Researcher: How does an antibody grip a surface where exposed leucines lie among glutamates and aspartates, which are costly to strip of water? The target is a MerR family transcriptional regulator from Sphingobacteriaceae, possibly just one domain of it.

Target: MATEELIKATVFCTYHEIDYSFILLLEESGLLDLQLVEEEKFISHSQLQQLEQMTRLHQDLEINIAGIDAIVNLLQRMQEMREEMESMKNKLHFYE

Starting Fv: VH: DVQLQESGPGLVKPSQSLSLTCTVTGYSITSVYFWNWIRQFPGNKLEWMGYIAYDGSTVYNPSLKSRISITRDTSKNQFFLQLNSVTTEDTATYYCAISLSDLDYWGQGTLVTVSA VL: DIVLTQSPTIMSVSPGEKVTLTCSASSSISTMRLYWYQQKPGSSPKVWIYSTSNLASGVPARFSGSGSGTSYSLTISSMEAEDAASYFCLQKSYSSRTFGGGTKLELK

Folding the sequences together gives this model.
């Protein structure tokens, strides 16, 4: 098992000036995986981009957890569609 | 030290309403978390019924949405379940709970029997 | 709605044997949303594994969880008497929480 870089959830909250309760709500909603190490909760590096997006929605736009869930799902679907379009464009490139 | 305790009538007649109270000690229901009602049928199947969140918002299982209401009294640190128009199929052990990663507190459960 | 199917409904194993319990979802779910609960007779359920592979506090190291997409498992590397219990998977989201039907694990 490869060790992934981890960031303390409390450090993330301090840096972004957000309430620790927001992190717990994301975990409660299945939007964030927190790893428990020596009684501290940690955030894996692979989650940071999405977590920062959710944080901005909350802080800057005052969007609640339900809204964040909907937006995250939509963004994921949009990324999947973008990737599919790139694949189709690569296939079409072969016929020119 | 967080404790949850269910209370209410153990016998309810069909077509009436089931009403239960969860009394919470050691933590405020307005601080954080989703405060759940979960039931377990005589065959051990579990069903999540719904929650009331720390901010008072509610989310219900769609299968129960027409019959269920979850409310709270923050001054008593209690939250409540009401299930309307019950049938014998609503006979179950009812739990109140929070469960978040490794933060896991359940009441002892209370059996509610729906019988004429 | 997501349906979680656990099979078998009952499993009997001897001490020291490896145990694998499965949970199949009707559609793909995020690994962050799949939980396992243990329940012993007369007690309420307890979270055992969260987010597919994270052991809850106090869970012995012989337990592990894995899976992705529609297929998830809980594994006990070497069965012990105290592991006899019912095990439930749960899909957890903001708007719903769905339990599997459970597997009762018995000591042979």
């Amino acid at each position: 098992m490869a060790t992934e870089e981890l960031i303390k959830a409390t450090v993330f909250c301090t840096y972004h000036e957000i309430d620790y309760s927001f992190i717990l709500l994301l975990e409660e909603s299945g939007l964030l995986d927190l790893q428990l190490v020596e009684e501290e909760k940690f955030i894996s590096h692979s989650q940071l981009q999405q977590l920062e997006q959710m944080t901005r929605l909350h802080q800057d736009l005052e969007i609640n957890i339900a809204g964040i869930d909907a937006i995250v799902n939509l963004l994921q679907r949009m990324q999947e569609m973008r990737e599919e379009m790139e694949s189709m464009k690569n296939k079409l490139h072969f016929y020119e | 030290d967080v404790q949850l305790q269910e209370s209410g009538p153990g016998l309810v007649k069909p077509s009436q309403s089931l009403s239960l109270t969860c009394t919470v000690t050691g933590y405020s229901i307005t601080s954080v978390y989703f405060w759940n009602w979960i039931r377990q049928f005589p065959g051990n199947k579990l069903e999540w019924m719904g929650y009331i969140a720390y901010d008072g918002s509610t989310v219900y299982n769609p299968s129960l949405k027409s019959r269920i209401s979850i409310t709270r009294d923050t001054s008593k640190n209690q939250f409540f379940l009401q299930l309307n128009s019950v049938t014998t199929e609503d006979t179950a052990t009812y739990y109140c709970a929070i469960s978040l990663s490794d933060l896991d507190y359940w009441g002892q459960g209370t059996l509610v029997t729906v019988s004429a | 709605d997501i349906v979680l199917t656990q099979s078998p409904t009952i499993m009997s194993v001897s001490p020291g044997e490896k145990v694998t319990l499965t949970c199949s979802a009707s559609s793909s779910i995020s690994t962050m949303r799949l939980y396992w609960y243990q329940q012993k007779p007369g007690s309420s359920p307890k979270v055992w594994i969260y987010s597919t592979s994270n052991l809850a506090s106090g869970v012995p190291a012989r337990f592990s969880g894995s899976g992705s997409g529609t297929s998830y498992s809980l594994t006990i590397s070497s069965m012990e008497a105290e592991d006899a219990a019912s095990y439930f998977c749960l899909q957890k989201s903001y708007s719903s929480r769905t339990f599997g039907g459970g597997t009762k694990l018995e000591l042979k």

Modeller: Every structure and outcome here is computed rather than measured. H: and L: mark the antibody's heavy and light chains, and unprefixed residues are the target's. Numbering is sequential along each chain.

Researcher: What does glutamine in place of L:Tyr35, in CDR-L1, do?

Modeller: It gives a predicted gain and becomes the current lead. The tyrosine only grazes Glu27, and glutamine makes no lasting contact, so the benefit is probably indirect. H:Tyr33 now meets Glu28 and L:Lys92 bonds to the Glu27 backbone, although other polar contacts disappear.

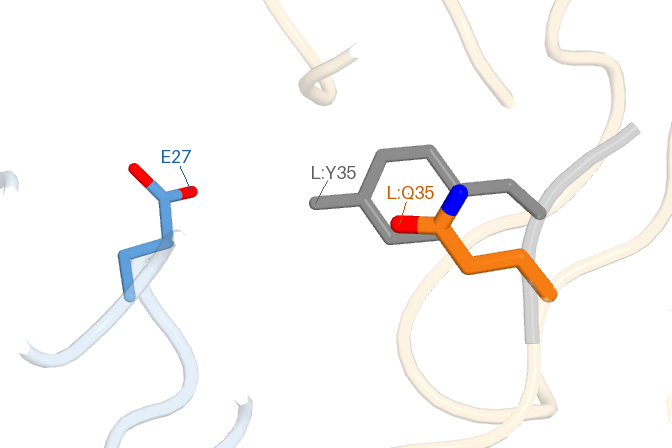
Glutamine in place of L:Tyr35 near Glu27, with the old side chain gray, the new one orange and the target blue. Here and below, any dashes link polar atoms that lie close in one sampled model; the text counts only contacts that most of the models share.

Researcher: And leucine in place of H:Ser99, in CDR-H3?

Modeller: Predicted binding is improved, and the change is kept. Serine has no stable contact and leucine merely brushes Glu28, while H:Val32 settles against Ser21. Leucine may help shape the loop, but the contacts explain little.

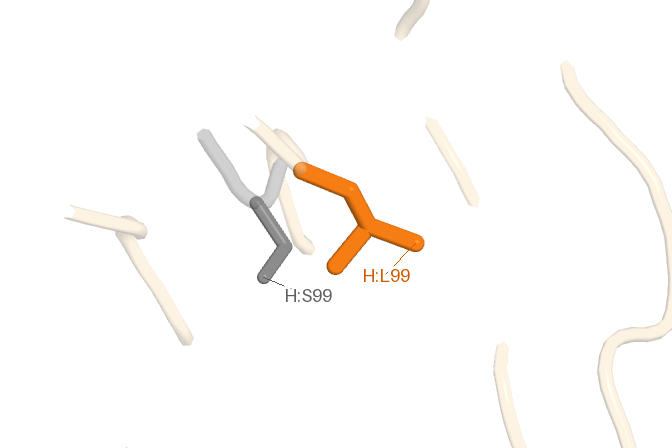
Leucine in place of H:Ser99, with no target residue near enough to draw.

Researcher: What about threonine in place of H:Ser101, lysine in place of L:Arg33 and glutamine in place of L:Ser51?

Modeller: That mutant shows a large predicted loss. Threonine loses serine's hydrogen bond to Glu27, and lysine keeps the Asp69 salt bridge but drops arginine's bond to Asn73. Glutamine's packing against Asp33 apparently cannot compensate, though no change is isolated.

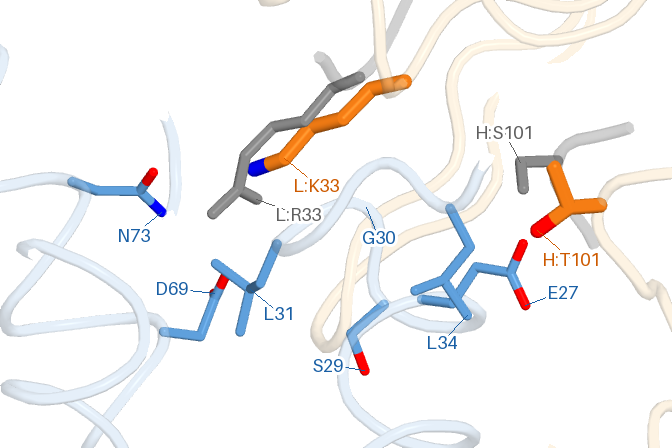
Lysine in place of L:Arg33 and threonine in place of H:Ser101, with Glu27, Asp69 and Asn73.

Researcher: Asparagine in place of H:Tyr33, in CDR-H1?

Modeller: It is expected to hurt. The ring lies against Leu24 and Glu28, whereas asparagine offers only a hydrogen bond to Glu28, seemingly a poor exchange for that packing.

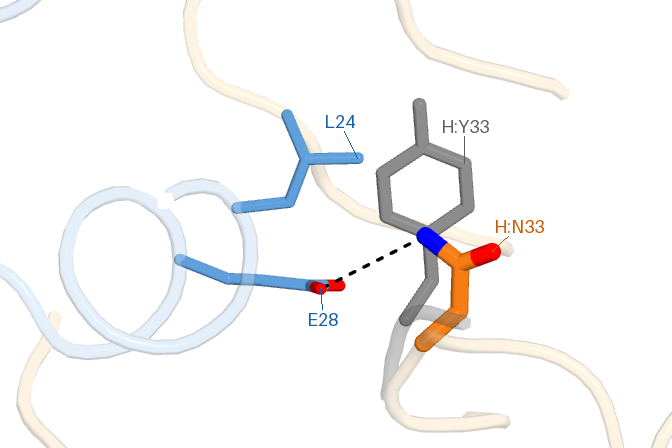
Asparagine in place of H:Tyr33, with Leu24 and Glu28.

Researcher: Take proline in place of H:Asp102, asparagine in place of L:Ser30 and arginine in place of L:Tyr50.

Modeller: The combination is computed to be favorable, and all three join the current lead. In CDR-H3, proline adds Glu27 and Leu34 to aspartate's Leu36 contact, and removes a negative charge near an acidic surface. The framework tyrosine simply rests on Asp33, while arginine forms a salt bridge with it, touches Gln35 and bonds to the Leu34 backbone. Asparagine hardly reaches Gln76. The credit cannot be divided.

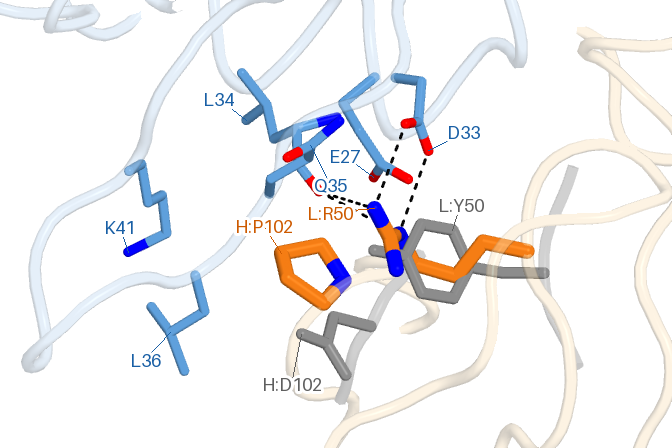
Proline in place of H:Asp102 and arginine in place of L:Tyr50, with Glu27, Asp33, Leu34, Gln35 and Leu36.

Researcher: Histidine in place of L:Thr31, in CDR-L1?

Modeller: Predicted binding is reduced. Neither residue holds the target, but CDR-H3 loses contacts with Glu27 and L:Met32 leaves Leu31, suggesting an indirect disturbance.

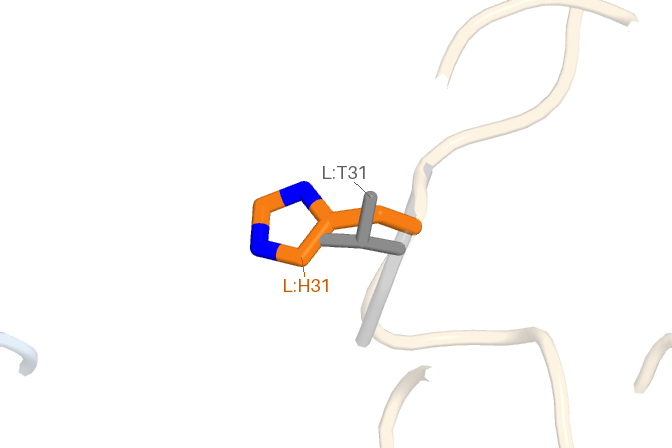
Histidine in place of L:Thr31, with no target residue within drawing range.

Researcher: How does phenylalanine in place of H:Tyr54, in CDR-H2, fare?

Modeller: It is far inferior by the score. Both rings sit against Leu25, so the local contacts do not explain why the hydroxyl matters. Elsewhere, bonds to the Glu27 and Ser29 backbones are lost.

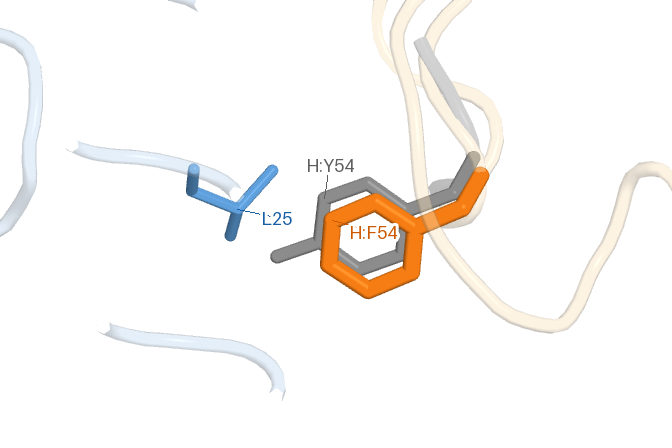
Phenylalanine in place of H:Tyr54, beside Leu25.

Researcher: Threonine in place of H:Val32, with histidine in place of H:Tyr33?

Modeller: This pair is expected to help and is carried forward. Threonine keeps valine's contact with Ser21 but gives up Leu24 and Leu25. Histidine also leaves Leu24, yet both packs against Glu28 and hydrogen-bonds to it. That may suit the site better than asparagine's bond alone, though the changes are not separated.

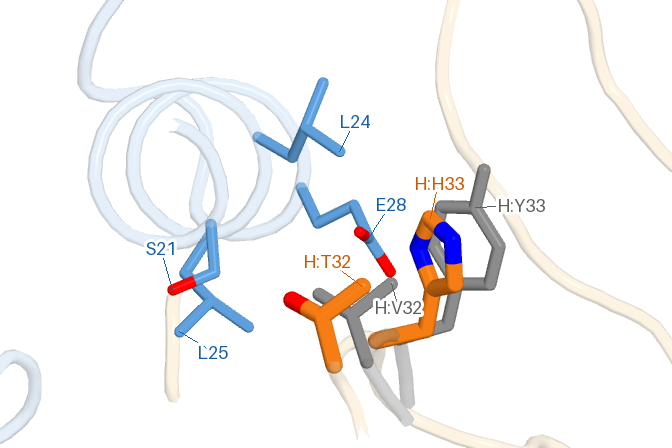
Threonine in place of H:Val32 and histidine in place of H:Tyr33, with Ser21, Leu24, Leu25 and Glu28.

Researcher: Consider alanine in place of H:Pro102, glutamine in place of L:Arg33 and phenylalanine in place of L:Tyr94.

Modeller: Together they bring a predicted loss. Alanine retains Leu34 and gains a backbone hydrogen bond to Glu27, but lacks proline's packing against Glu27 and Lys41. Glutamine reduces the Asp69 salt bridge to a hydrogen bond and loses Asn73. In CDR-L3, phenylalanine keeps the ring contacts without the backbone bond to Ser29. Any of these could contribute.

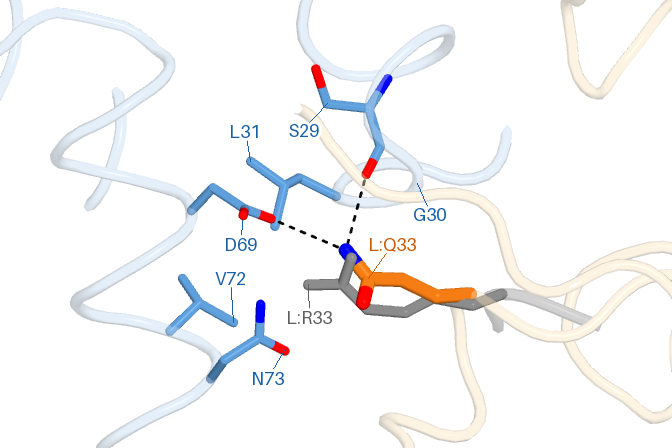
Glutamine in place of L:Arg33, with Ser29, Gly30, Asp69 and Asn73.

Researcher: And glycine in place of H:Leu99, tyrosine in place of L:Arg50 and phenylalanine in place of L:Tyr94?

Modeller: This is computed to be strongly unfavorable. Tyrosine only skims the stretch from Asp33 to Leu36, where arginine has a salt bridge and a backbone bond. Phenylalanine preserves the old contacts. Glycine, like leucine, scarcely meets the target, but may loosen CDR-H3, which loses packing against Glu27 and Leu34.

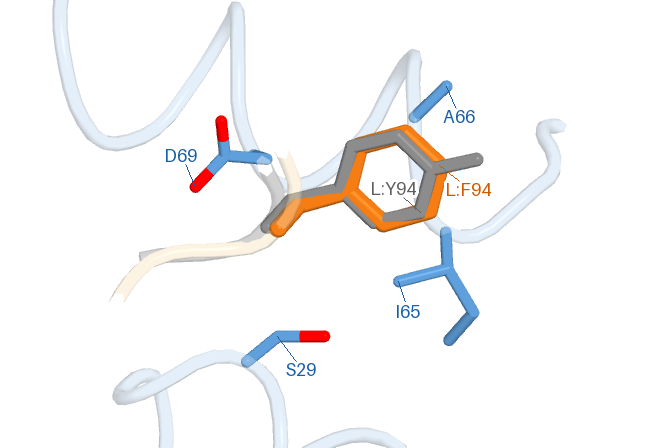
Phenylalanine in place of L:Tyr94, with Ser29, Ile65, Ala66 and Asp69.

Researcher: Tryptophan in place of H:Ser101, plus arginine in place of L:Lys92?

Modeller: The mutant is inferior by the score. Arginine preserves lysine's salt bridge and backbone bond at Glu27. Tryptophan trades serine's bonds to Glu27 for a backbone bond to Lys41, and its neighbours lose packing, so its bulk may be responsible.

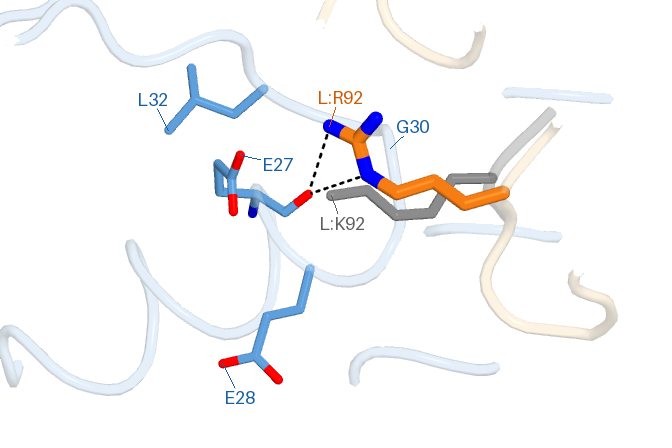
Arginine in place of L:Lys92, with Glu27, Glu28, Gly30 and Leu32.

Researcher: Glycine in place of L:Ser28, in CDR-L1?

Modeller: Predicted binding is essentially unchanged, so the current lead stays. Serine's faint touch on Glu80 disappears and seems dispensable.

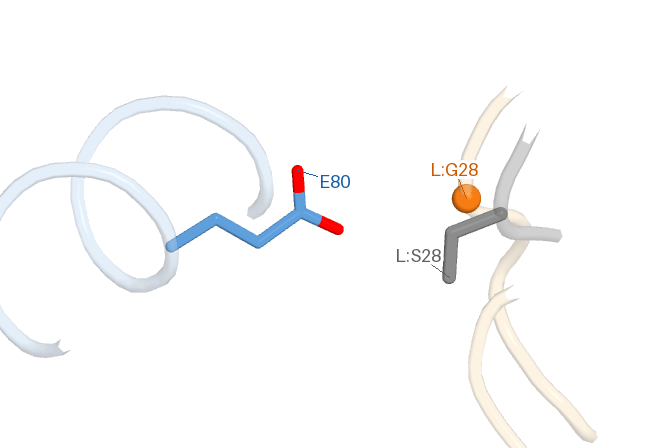
Glycine in place of L:Ser28, near Glu80.

Researcher: What of tyrosine in place of L:Arg50 and phenylalanine in place of L:Tyr94, leaving H:Leu99 alone?

Modeller: There is a predicted loss, milder than with the glycine included, which suggests that leucine contributes. Tyrosine bonds to the Leu34 backbone but lacks the Asp33 salt bridge, and CDR-H3 again loses packing. Phenylalanine keeps its predecessor's contacts, yet cannot be cleared of a role.

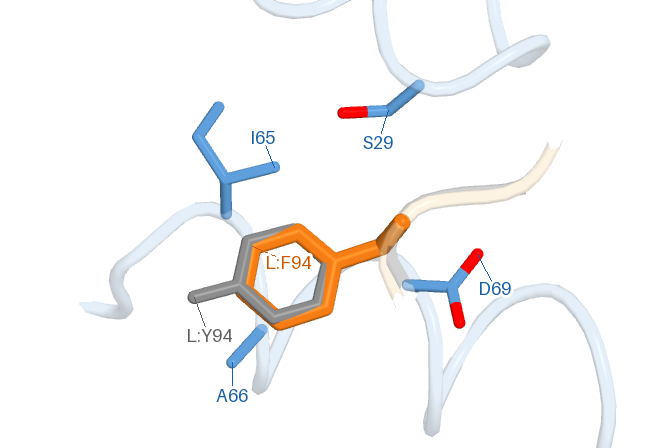
Phenylalanine in place of L:Tyr94, among Ser29, Ile65, Ala66 and Asp69.

Researcher: Serine in place of L:Lys92, in CDR-L3?

Modeller: Predicted binding is sharply reduced. Lysine lies along Glu27 and Glu28, engaging both the carboxylate and the backbone of Glu27. Serine, short and neutral, hardly reaches the target, so length and charge probably both matter.

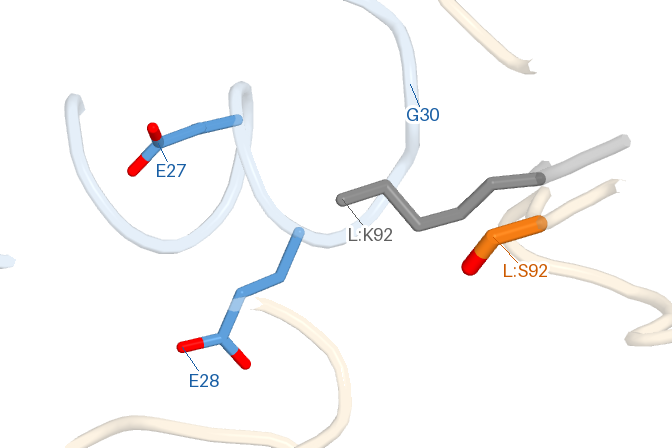
Serine in place of L:Lys92, with Glu27, Glu28 and Gly30.

Researcher: Lysine in place of L:Ser57, in CDR-L2?

Modeller: It is computed to be about neutral and is not kept. Serine grazes Leu36, while lysine finds no steady partner for its charge.

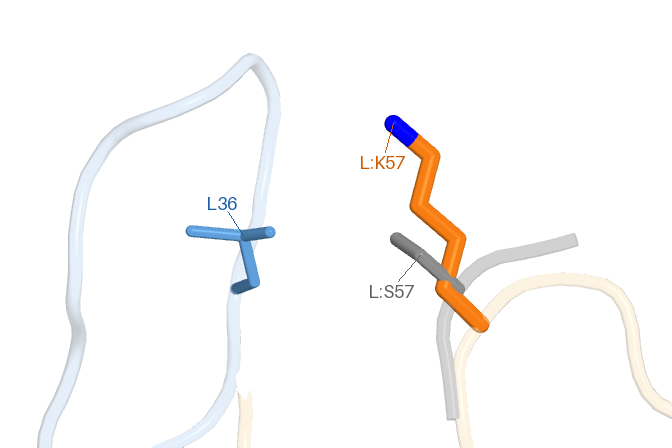
Lysine in place of L:Ser57, near Leu36.

Researcher: Threonine in place of L:Met32, with glutamate in place of L:Lys92?

Modeller: That is expected to hurt greatly. Threonine exchanges methionine's hydrophobic contact with Leu31 and Leu32 for a bond to the Gly30 backbone. Glutamate forfeits lysine's hold on Glu27 and probably meets repulsion from the target's glutamates.

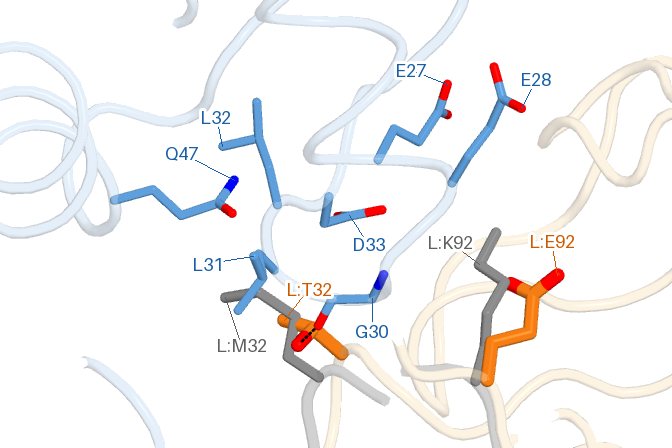
Threonine in place of L:Met32 and glutamate in place of L:Lys92, with Glu27, Glu28, Gly30, Leu31 and Leu32.

Researcher: Proline in place of H:Phe34, in CDR-H1?

Modeller: The predicted loss is large. Phenylalanine covers Leu25 and Glu28, and its backbone hydrogen-bonds to Glu28. Proline cannot be placed reliably in the model, so its contacts are unknown, but lacking both the aromatic ring and an amide hydrogen is a plausible cause.

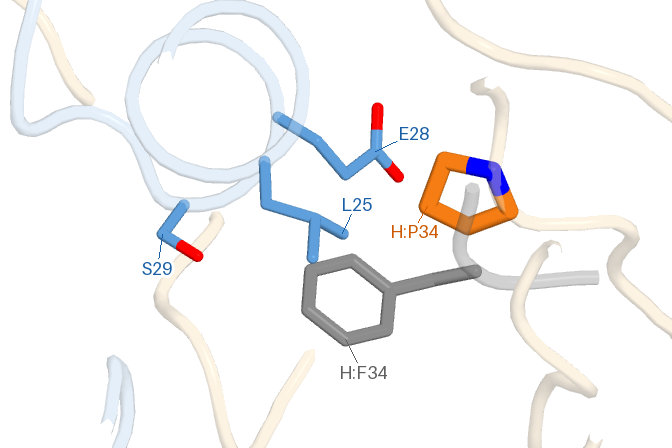
Proline in place of H:Phe34, with Leu25, Glu28 and Ser29.

Researcher: Glutamine in place of L:Arg50, with glycine in place of L:Ser93?

Modeller: The mutant is roughly level by the score, and the current lead stands. Glutamine hydrogen-bonds to Asp33 and the Leu34 backbone, hinting that reaching both matters more than charge. Serine and glycine alike make only glancing contact.

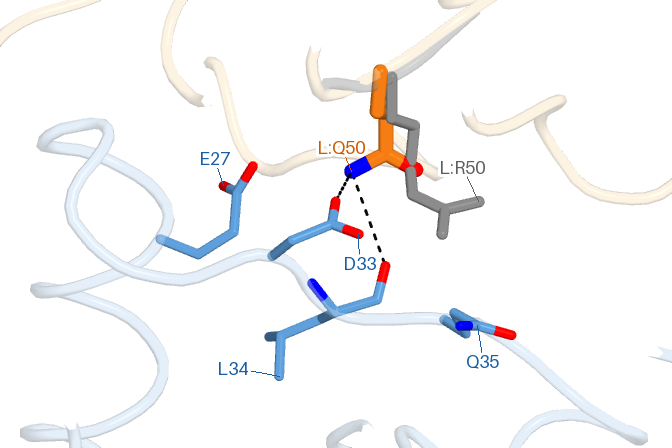
Glutamine in place of L:Arg50, with Glu27, Asp33, Leu34 and Gln35.

Researcher: Which design comes out best overall?

Modeller: The one carrying H:Thr32, H:His33, H:Leu99, H:Pro102, L:Asn30, L:Gln35 and L:Arg50. Its predicted binding is greatly improved over the start, and its interface is modelled with confidence.

Final Fv: VH: DVQLQESGPGLVKPSQSLSLTCTVTGYSITSTHFWNWIRQFPGNKLEWMGYIAYDGSTVYNPSLKSRISITRDTSKNQFFLQLNSVTTEDTATYYCAILLSPLDYWGQGTLVTVSA VL: DIVLTQSPTIMSVSPGEKVTLTCSASSSINTMRLQWYQQKPGSSPKVWIRSTSNLASGVPARFSGSGSGTSYSLTISSMEAEDAASYFCLQKSYSSRTFGGGTKLELK

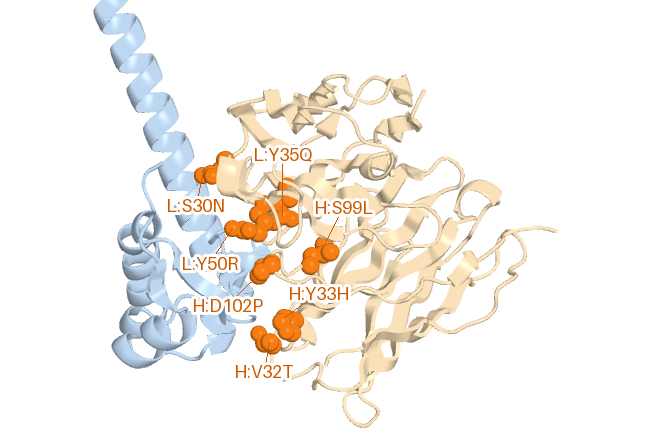
The whole final complex, with the target pale blue, the binder pale orange and side chains that differ from the start as orange spheres.

Researcher: So what does this target want from a binder?

Modeller: The predictions favor well-placed partners for its acids: a long cation at L:Lys92 for Glu27, L:Arg33 spanning Asp69 and Asn73, and a long hydrogen-bond donor such as L:Arg50 for Asp33. They also favor a small polar H:Ser101 at Glu27, a ring such as H:His33 at Glu28, and H:Pro102 against Leu34, although most of these preferences rest on combined changes.

Around those, the models favor hydrophobic cover, with H:Phe34 and H:Tyr54 on Leu25, L:Met32 on Leu31 and Leu32, and L:Tyr94 on Ile65 and Ala66. They argue against a short or acidic residue in place of L:Lys92, proline in place of H:Phe34, removing the hydroxyl of H:Tyr54, histidine in place of L:Thr31, and probably bulk at H:Ser101. Positive charge added at the edge, without a partner, brings no predicted gain.